# Mutating a nanobody against an ArsR-type helix-turn-helix protein

The target was an HTH ArsR-type domain-containing protein from Candidatus Peregrinibacteria: MLSESHRQFLKTLGNPKRMELMLLLMQRPMTVTELMEKSDMEQSTVSHHLKRLKLCQFVKNKVNGKERIYSVNEETIEPLFRLMNKHVKKYCQRLCCQPS

The starting binder was a nanobody: EVQLLESGGGLVQPGGSLRLSCAASGRAGIVKQMGWFRQAPGKGREFVATIHLVLDEIYYGDSVKGRFTISRDNSKNTAYLQMNSLRAEDTAVYYCAAVKNIFAVLVSPENADYWGQGTQVTVSS

This is the structural model for those sequences.
Amino acid sequence: MLSESHRQFLKTLGNPKRMELMLLLMQRPMTVTELMEKSDMEQSTVSHHLKRLKLCQFVKNKVNGKERIYSVNEETIEPLFRLMNKHVKKYCQRLCCQPS
Amino acid sequence: EVQLLESGGGLVQPGGSLRLSCAASGRAGIVKQMGWFRQAPGKGREFVATIHLVLDEIYYGDSVKGRFTISRDNSKNTAYLQMNSLRAEDTAVYYCAAVKNIFAVLVSPENADYWGQGTQVTVSS
């Protein structure tokens, strides 16, 4: 059960569209409209992936008037992404992490 | 739907400096990387510099490293190329390029989604 949870955790983030949304949200909290404007995704696609990310608490939302503002879970996920980005920056140069 | 407009080219003496600008308009928010390539007469497009607008990663071509600096102003959707210690071999048309794929690395012309019209830089005594 716990080993399957780790695998599902990684699979959830392994989707390119979900990873893009997470990287954008690492810059700042955003609405669905802002995520659409910064991605090449339709509203239904953004909303679908945000629901998946929220289900596993990778992101949180907060209602602000008529809009939902999404942010990265600051307790666990934000530190994880900071470490991941640091590793990629330090060790994954142009050729290191790309297909040969 | 994304348009790139270069400016800042011109004639300059060896050892001089120029600052190029590239402004993205239209659906500029989808642009994830901006960069510069250059093309001298009779040659292919050579990678000069690129900046990832989300991850803040910067890469330079070997021939310009230490002399050129790429930067950006996100509020203006604009990238800048500060070119110092210019040499005759820097003479070329400089093209701005942009990519919407957050995972791509813009170091090859084939990876660019959008191109500017080019601006001429001439280094001559």

Numbering is sequential along each chain. All structures and changes in binding were computed, and none was checked by experiment.

The site was mostly helical. In the binder's CDR3 loop, Phe103 lay against target Pro16 and Met19, and Ile102 against Glu20 and Leu23. In CDR2, Val54 met target Leu23 and Gln27, and Glu57 met Lys89. Salt bridges joined binder Lys32 to target Glu20, and binder Arg27 and Lys100 to target Asp40.

## 1. Positions 59 and 103

The first mutant changed tyrosine 59 to histidine and phenylalanine 103 to isoleucine. Tyr59 had grazed target Gln93 and Arg94, while Phe103 covered Pro16 and Met19. The mutant showed far poorer predicted binding. No reliable complex emerged, so neither mutation could be singled out.

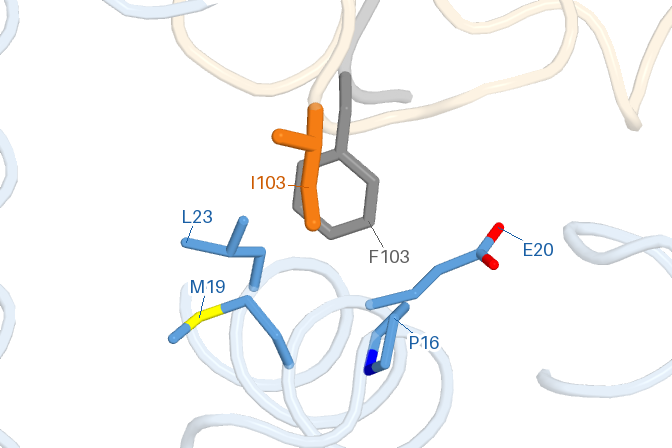
Phenylalanine 103 (gray) to isoleucine (orange), with target Pro16, Met19, Glu20 and Leu23 (blue). Dashes in these pictures mark polar contacts in a single prediction; a bond that most other predictions lack is treated as absent in the text.

## 2. Position 102

Mutating isoleucine 102 to alanine shortened a side chain resting on target Glu20 and Leu23. Of parent and mutant, the better predicted binder was the parent, by far. The mutant could not be placed with confidence, suggesting that isoleucine's nonpolar bulk helped seat the loop.

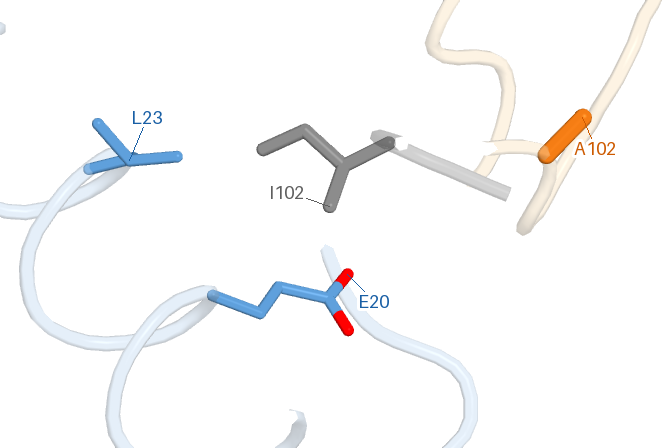
Isoleucine 102 to alanine, overlaid on the parent's pose, with target Glu20 and Leu23.

## 3. Positions 29 and 99

Glycine 29 to alanine was paired with valine 99 to serine. Gly29 had brushed target Glu37 and Lys38, while Val99 had no persistent partner. The pair seemed to enhance predicted affinity, and this mutant became the parent. Contacts at both positions were essentially unchanged and did not explain the gain.

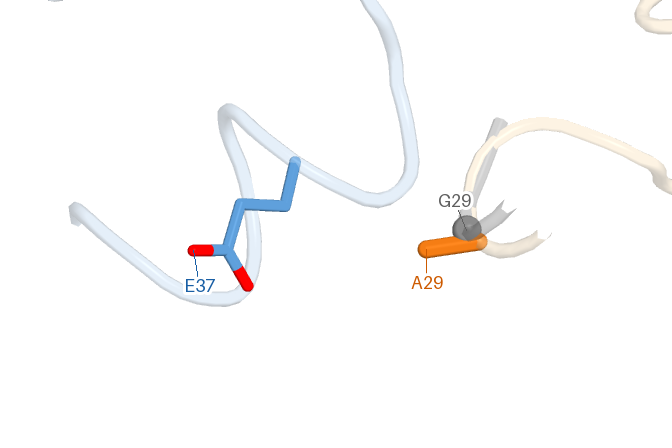
Glycine 29 to alanine, with target Glu37.

## 4. Position 57

Mutating glutamate 57 to tryptophan replaced a residue lying against target Lys89. The mutant showed better predicted binding and became the parent. Trp57 kept that contact and also reached target Asn85 and Val88. Its broad indole ring probably covered this helical surface more fully than glutamate could.

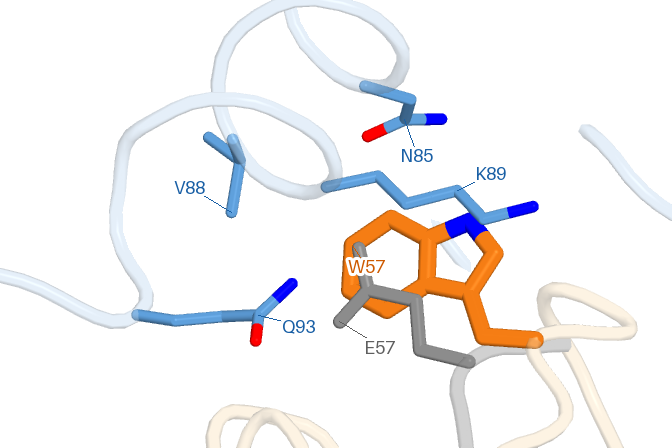
Glutamate 57 to tryptophan, with target Asn85, Val88 and Lys89.

## 5. Positions 32 and 103

Lysine 32 to phenylalanine accompanied phenylalanine 103 to histidine. Lys32 had paired with target Glu20 and hydrogen-bonded to the Lys38 backbone; Phe103 had touched target Pro16, Met19 and Glu20. Of the two designs, the parent was predicted to bind far better.

Phe32 merely rested on target Glu20, while His103 hydrogen-bonded to the Pro16 backbone. The binder shifted, gaining contacts through Ile30 and Tyr59 but losing Arg27's salt bridge to target Asp40. The lost charge pairs may have outweighed the gains.

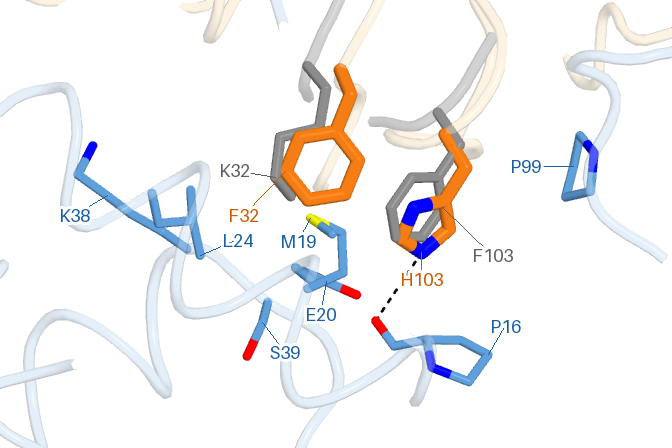
Phenylalanine 103 to histidine and lysine 32 to phenylalanine, with target Pro16, Met19, Glu20 and Lys38.

## 6. Positions 29, 57, 103 and 105

This mutant changed alanine 29 to glycine, tryptophan 57 to proline, phenylalanine 103 to histidine and valine 105 to proline. Ala29 had touched target Glu37, the rings had covered the Val88 and Met19 patches, and Val105 had no regular partner. The set seemed to diminish predicted affinity greatly. Pro57 retained only target Lys89, and His103 again bonded to the Pro16 backbone. Reduced packing or proline's backbone constraints could have been responsible.

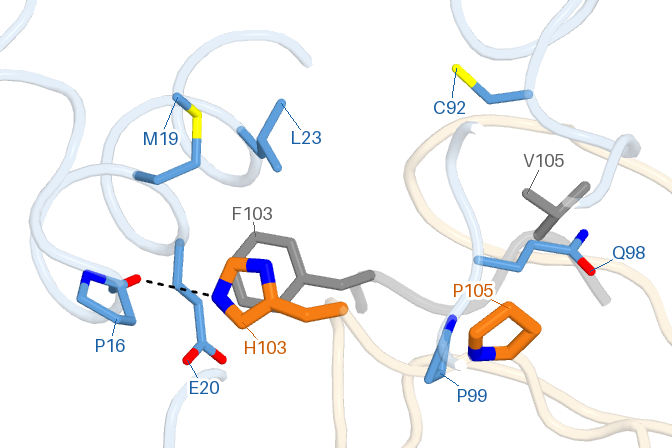
Phenylalanine 103 to histidine and valine 105 to proline, with target Pro16, Met19 and Cys92.

## 7. Positions 29, 53, 59 and 103

The mutations were alanine 29 to glutamate, leucine 53 to aspartate, tyrosine 59 to histidine and phenylalanine 103 to lysine. The old residues had met target Glu37, Gln27, Gln93 and the Met19 patch, respectively. The mutant showed far poorer computed binding. It had no dependable pose, perhaps because charges had replaced nonpolar groups at the interface.

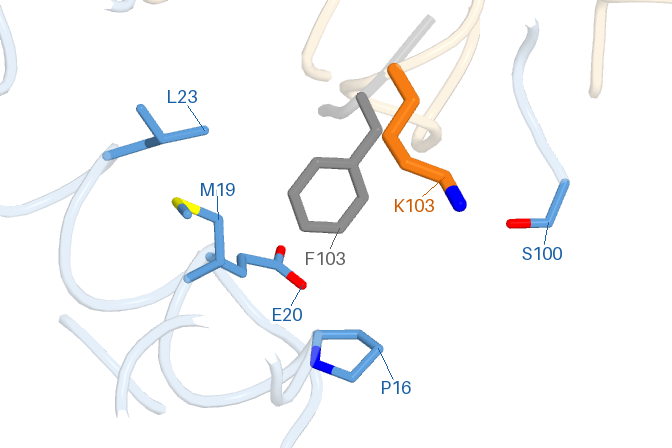
Phenylalanine 103 to lysine, overlaid on the parent's pose, with target Pro16, Met19, Glu20 and Leu23.

## 8. Position 101

Asparagine 101 to aspartate altered a residue without lasting target contact. Neither design was clearly the better predicted binder, so the parent stayed. Asp101 also lacked a partner, which probably explained the tolerance for its charge.

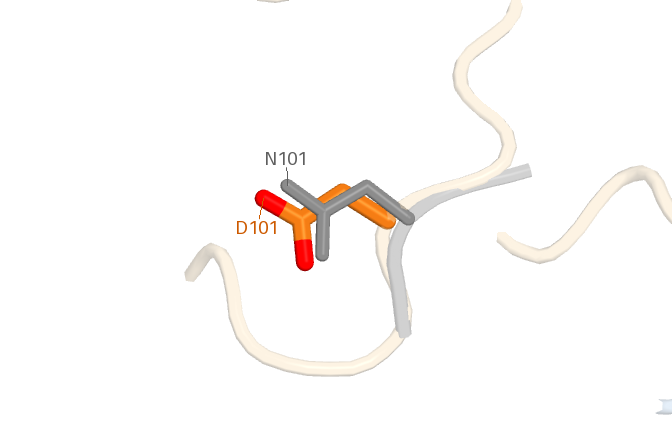
Asparagine 101 to aspartate, with no target residue near enough to draw.

## 9. Positions 59 and 103

Tyrosine 59 to leucine came with phenylalanine 103 to methionine. Tyr59 had touched target Gln93, and Phe103 had spanned Pro16, Met19 and Glu20. The pair seemed to diminish predicted affinity. Leu59 kept its contact, but Met103 reached only target Met19, suggesting that a flexible chain covered the patch less well than a flat ring.

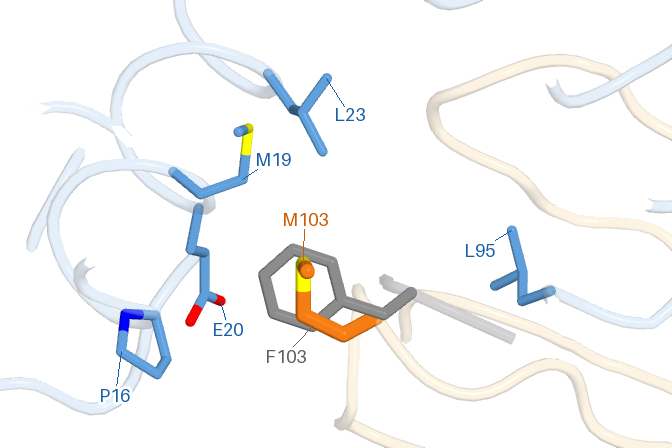
Phenylalanine 103 to methionine, with target Pro16, Met19, Glu20 and Leu23.

## 10. Position 105

Valine 105 to leucine enlarged a residue with no consistent target contact. The mutant showed essentially unchanged predicted binding and was not kept. Leu105 only skimmed target Gln93, probably too lightly to matter.

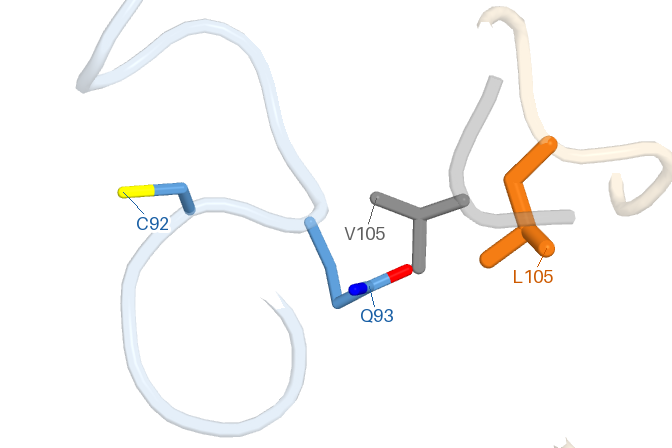
Valine 105 to leucine, with target Cys92 and Gln93.

## 11. Position 54

Valine 54 to tyrosine replaced a side chain nestled against target Leu23 and Leu24. Of parent and mutant, neither was predicted to bind appreciably better, and the parent remained. Tyr54 touched target Leu24 and Gln27 and hydrogen-bonded to Lys38, but left Leu23. Gains and losses apparently balanced.

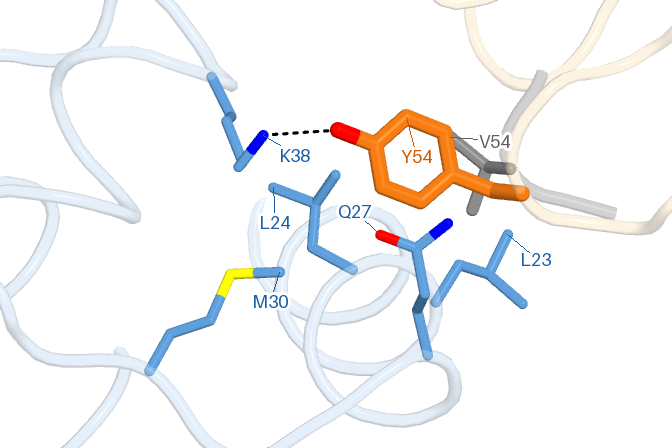
Valine 54 to tyrosine, with target Leu23, Leu24, Gln27 and Lys38.

## 12. Positions 59, 104, 106 and 109

This mutant combined tyrosine 59 to tryptophan, alanine 104 to tyrosine, leucine 106 to methionine and proline 109 to glutamate. Only Tyr59 had steadily touched the target, at Gln93. The set seemed to enhance predicted affinity, and the mutant became the parent. Trp59 spanned target Lys89 and Gln93, while the others still lacked stable partners. The larger ring was a plausible cause, but was never tested alone.

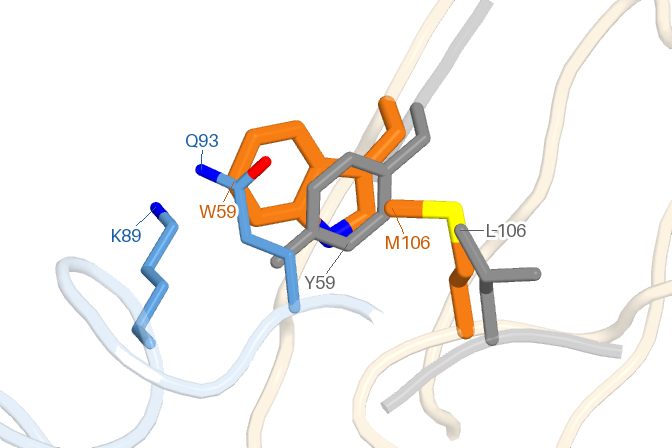
Tyrosine 59 to tryptophan and leucine 106 to methionine, with target Lys89 and Gln93.

## 13. Positions 30 and 57

Isoleucine 30 to valine accompanied tryptophan 57 to tyrosine. Ile30 had grazed target Glu37, Lys38 and Asp40; Trp57 had covered Asn85, Val88 and Lys89. The mutant showed poorer predicted binding. Val30 settled against target Asp40, Tyr57 exchanged packing against Asn85 for a hydrogen bond to its backbone, and binder Val54 lost target Leu24. The smaller ring may have contributed to the decline.

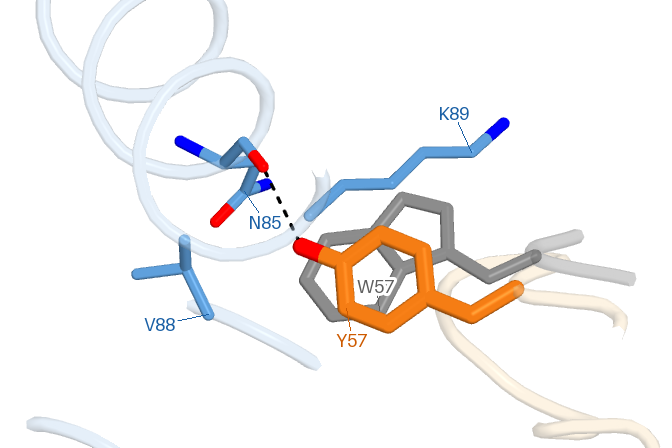
Tryptophan 57 to tyrosine, with target Asn85, Val88 and Lys89.

## 14. Positions 29 and 103

Alanine 29 to glycine was combined with phenylalanine 103 to aspartate. Ala29 had met target Glu37, while Phe103 in this parent reached Pro16, Met19, Glu20 and Leu23. Of the two designs, the parent was much the better predicted binder. Gly29 made only glancing contact, and Asp103 held none reliably. A short carboxylate was probably ill suited to a nonpolar patch beside target Glu20.

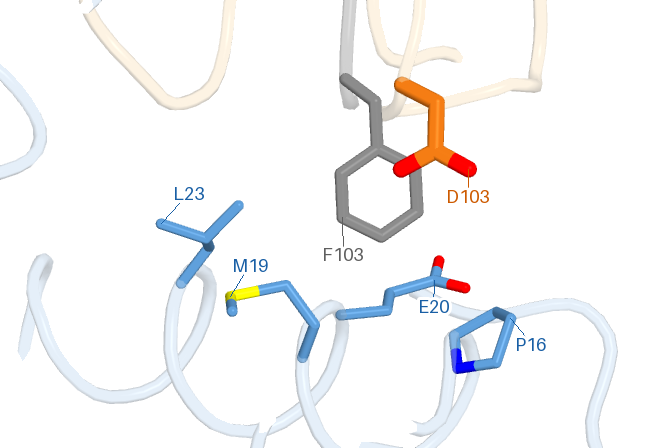
Phenylalanine 103 to aspartate, with target Pro16, Met19, Glu20 and Leu23.

## 15. Positions 57, 59, 103 and 105

The mutations were tryptophan 57 to arginine, tryptophan 59 to tyrosine, phenylalanine 103 to leucine and valine 105 to phenylalanine. The tryptophans had flanked target Lys89, Phe103 had covered the Met19 patch, and Val105 had met Gln93. Together they seemed to diminish predicted affinity sharply. Arg57 kept only target Lys89, Tyr59 only Gln93, and Leu103 only Pro16 and Met19. Phe105 added target Cys92 and Gln98, apparently too little to offset the lost packing.

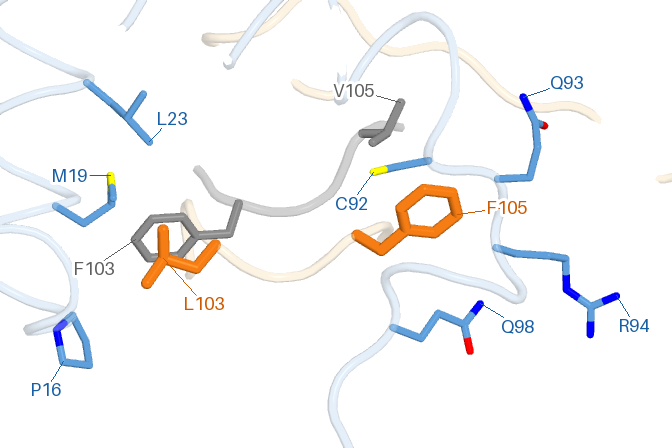
Phenylalanine 103 to leucine and valine 105 to phenylalanine, with target Pro16, Met19, Cys92 and Gln93.

## 16. Positions 29, 30, 102 and 103

This mutant changed alanine 29 to lysine, isoleucine 30 to glutamate, isoleucine 102 to tyrosine and phenylalanine 103 to threonine. The first pair had bordered target Glu37; the second had covered Pro16, Met19, Glu20, Leu23 and Leu24. The mutant showed far poorer predicted binding. Its placement was uncertain, possibly because both CDR3 anchors had been replaced.

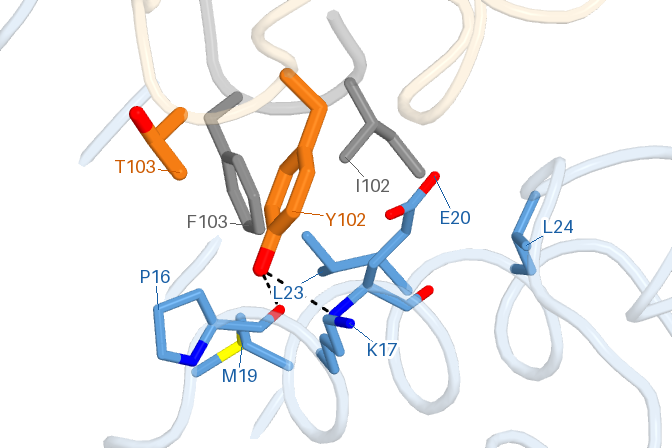
Isoleucine 102 to tyrosine and phenylalanine 103 to threonine, with target Pro16, Met19, Glu20, Leu23 and Leu24.

## What the target favored

The best design was mutant 12: EVQLLESGGGLVQPGGSLRLSCAASGRAAIVKQMGWFRQAPGKGREFVATIHLVLDWIWYGDSVKGRFTISRDNSKNTAYLQMNSLRAEDTAVYYCAASKNIFYVMVSEENADYWGQGTQVTVSS

It carried Ala29, Trp57, Trp59, Ser99, Tyr104, Met106 and Glu109. Its interface was modelled confidently, and it was predicted to bind far better than the starting nanobody.

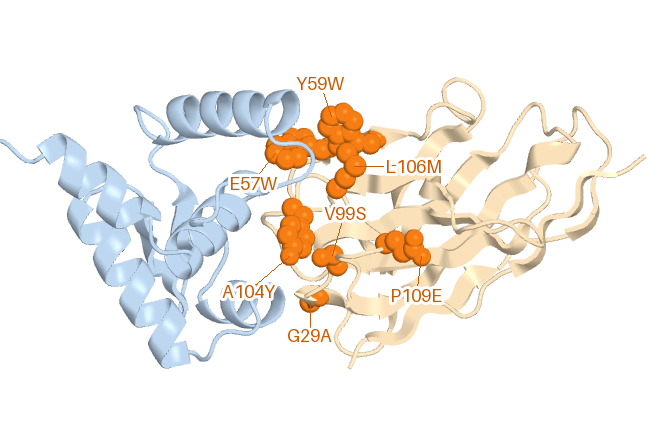
The final complex, with the target pale blue, the binder pale orange and the mutated side chains as orange spheres.

The predictions favored a nonpolar center, with binder Ile102 and Phe103 on the target helix bearing Met19 and Leu23. Every mutant lacking Phe103 fared worse, although each carried other mutations. They also favored tryptophan at binder position 57, against target Asn85, Val88 and Lys89, and less certainly at 59. Positive side chains at binder positions 27 and 32 appeared worth keeping opposite target Asp40 and Glu20.

Binder positions 54, 101 and 105 tolerated the single mutations tried. The predictions argued against shrinking Ile102, removing the charge of Lys32, or exchanging the rings at 57 and 103 for smaller or more polar side chains.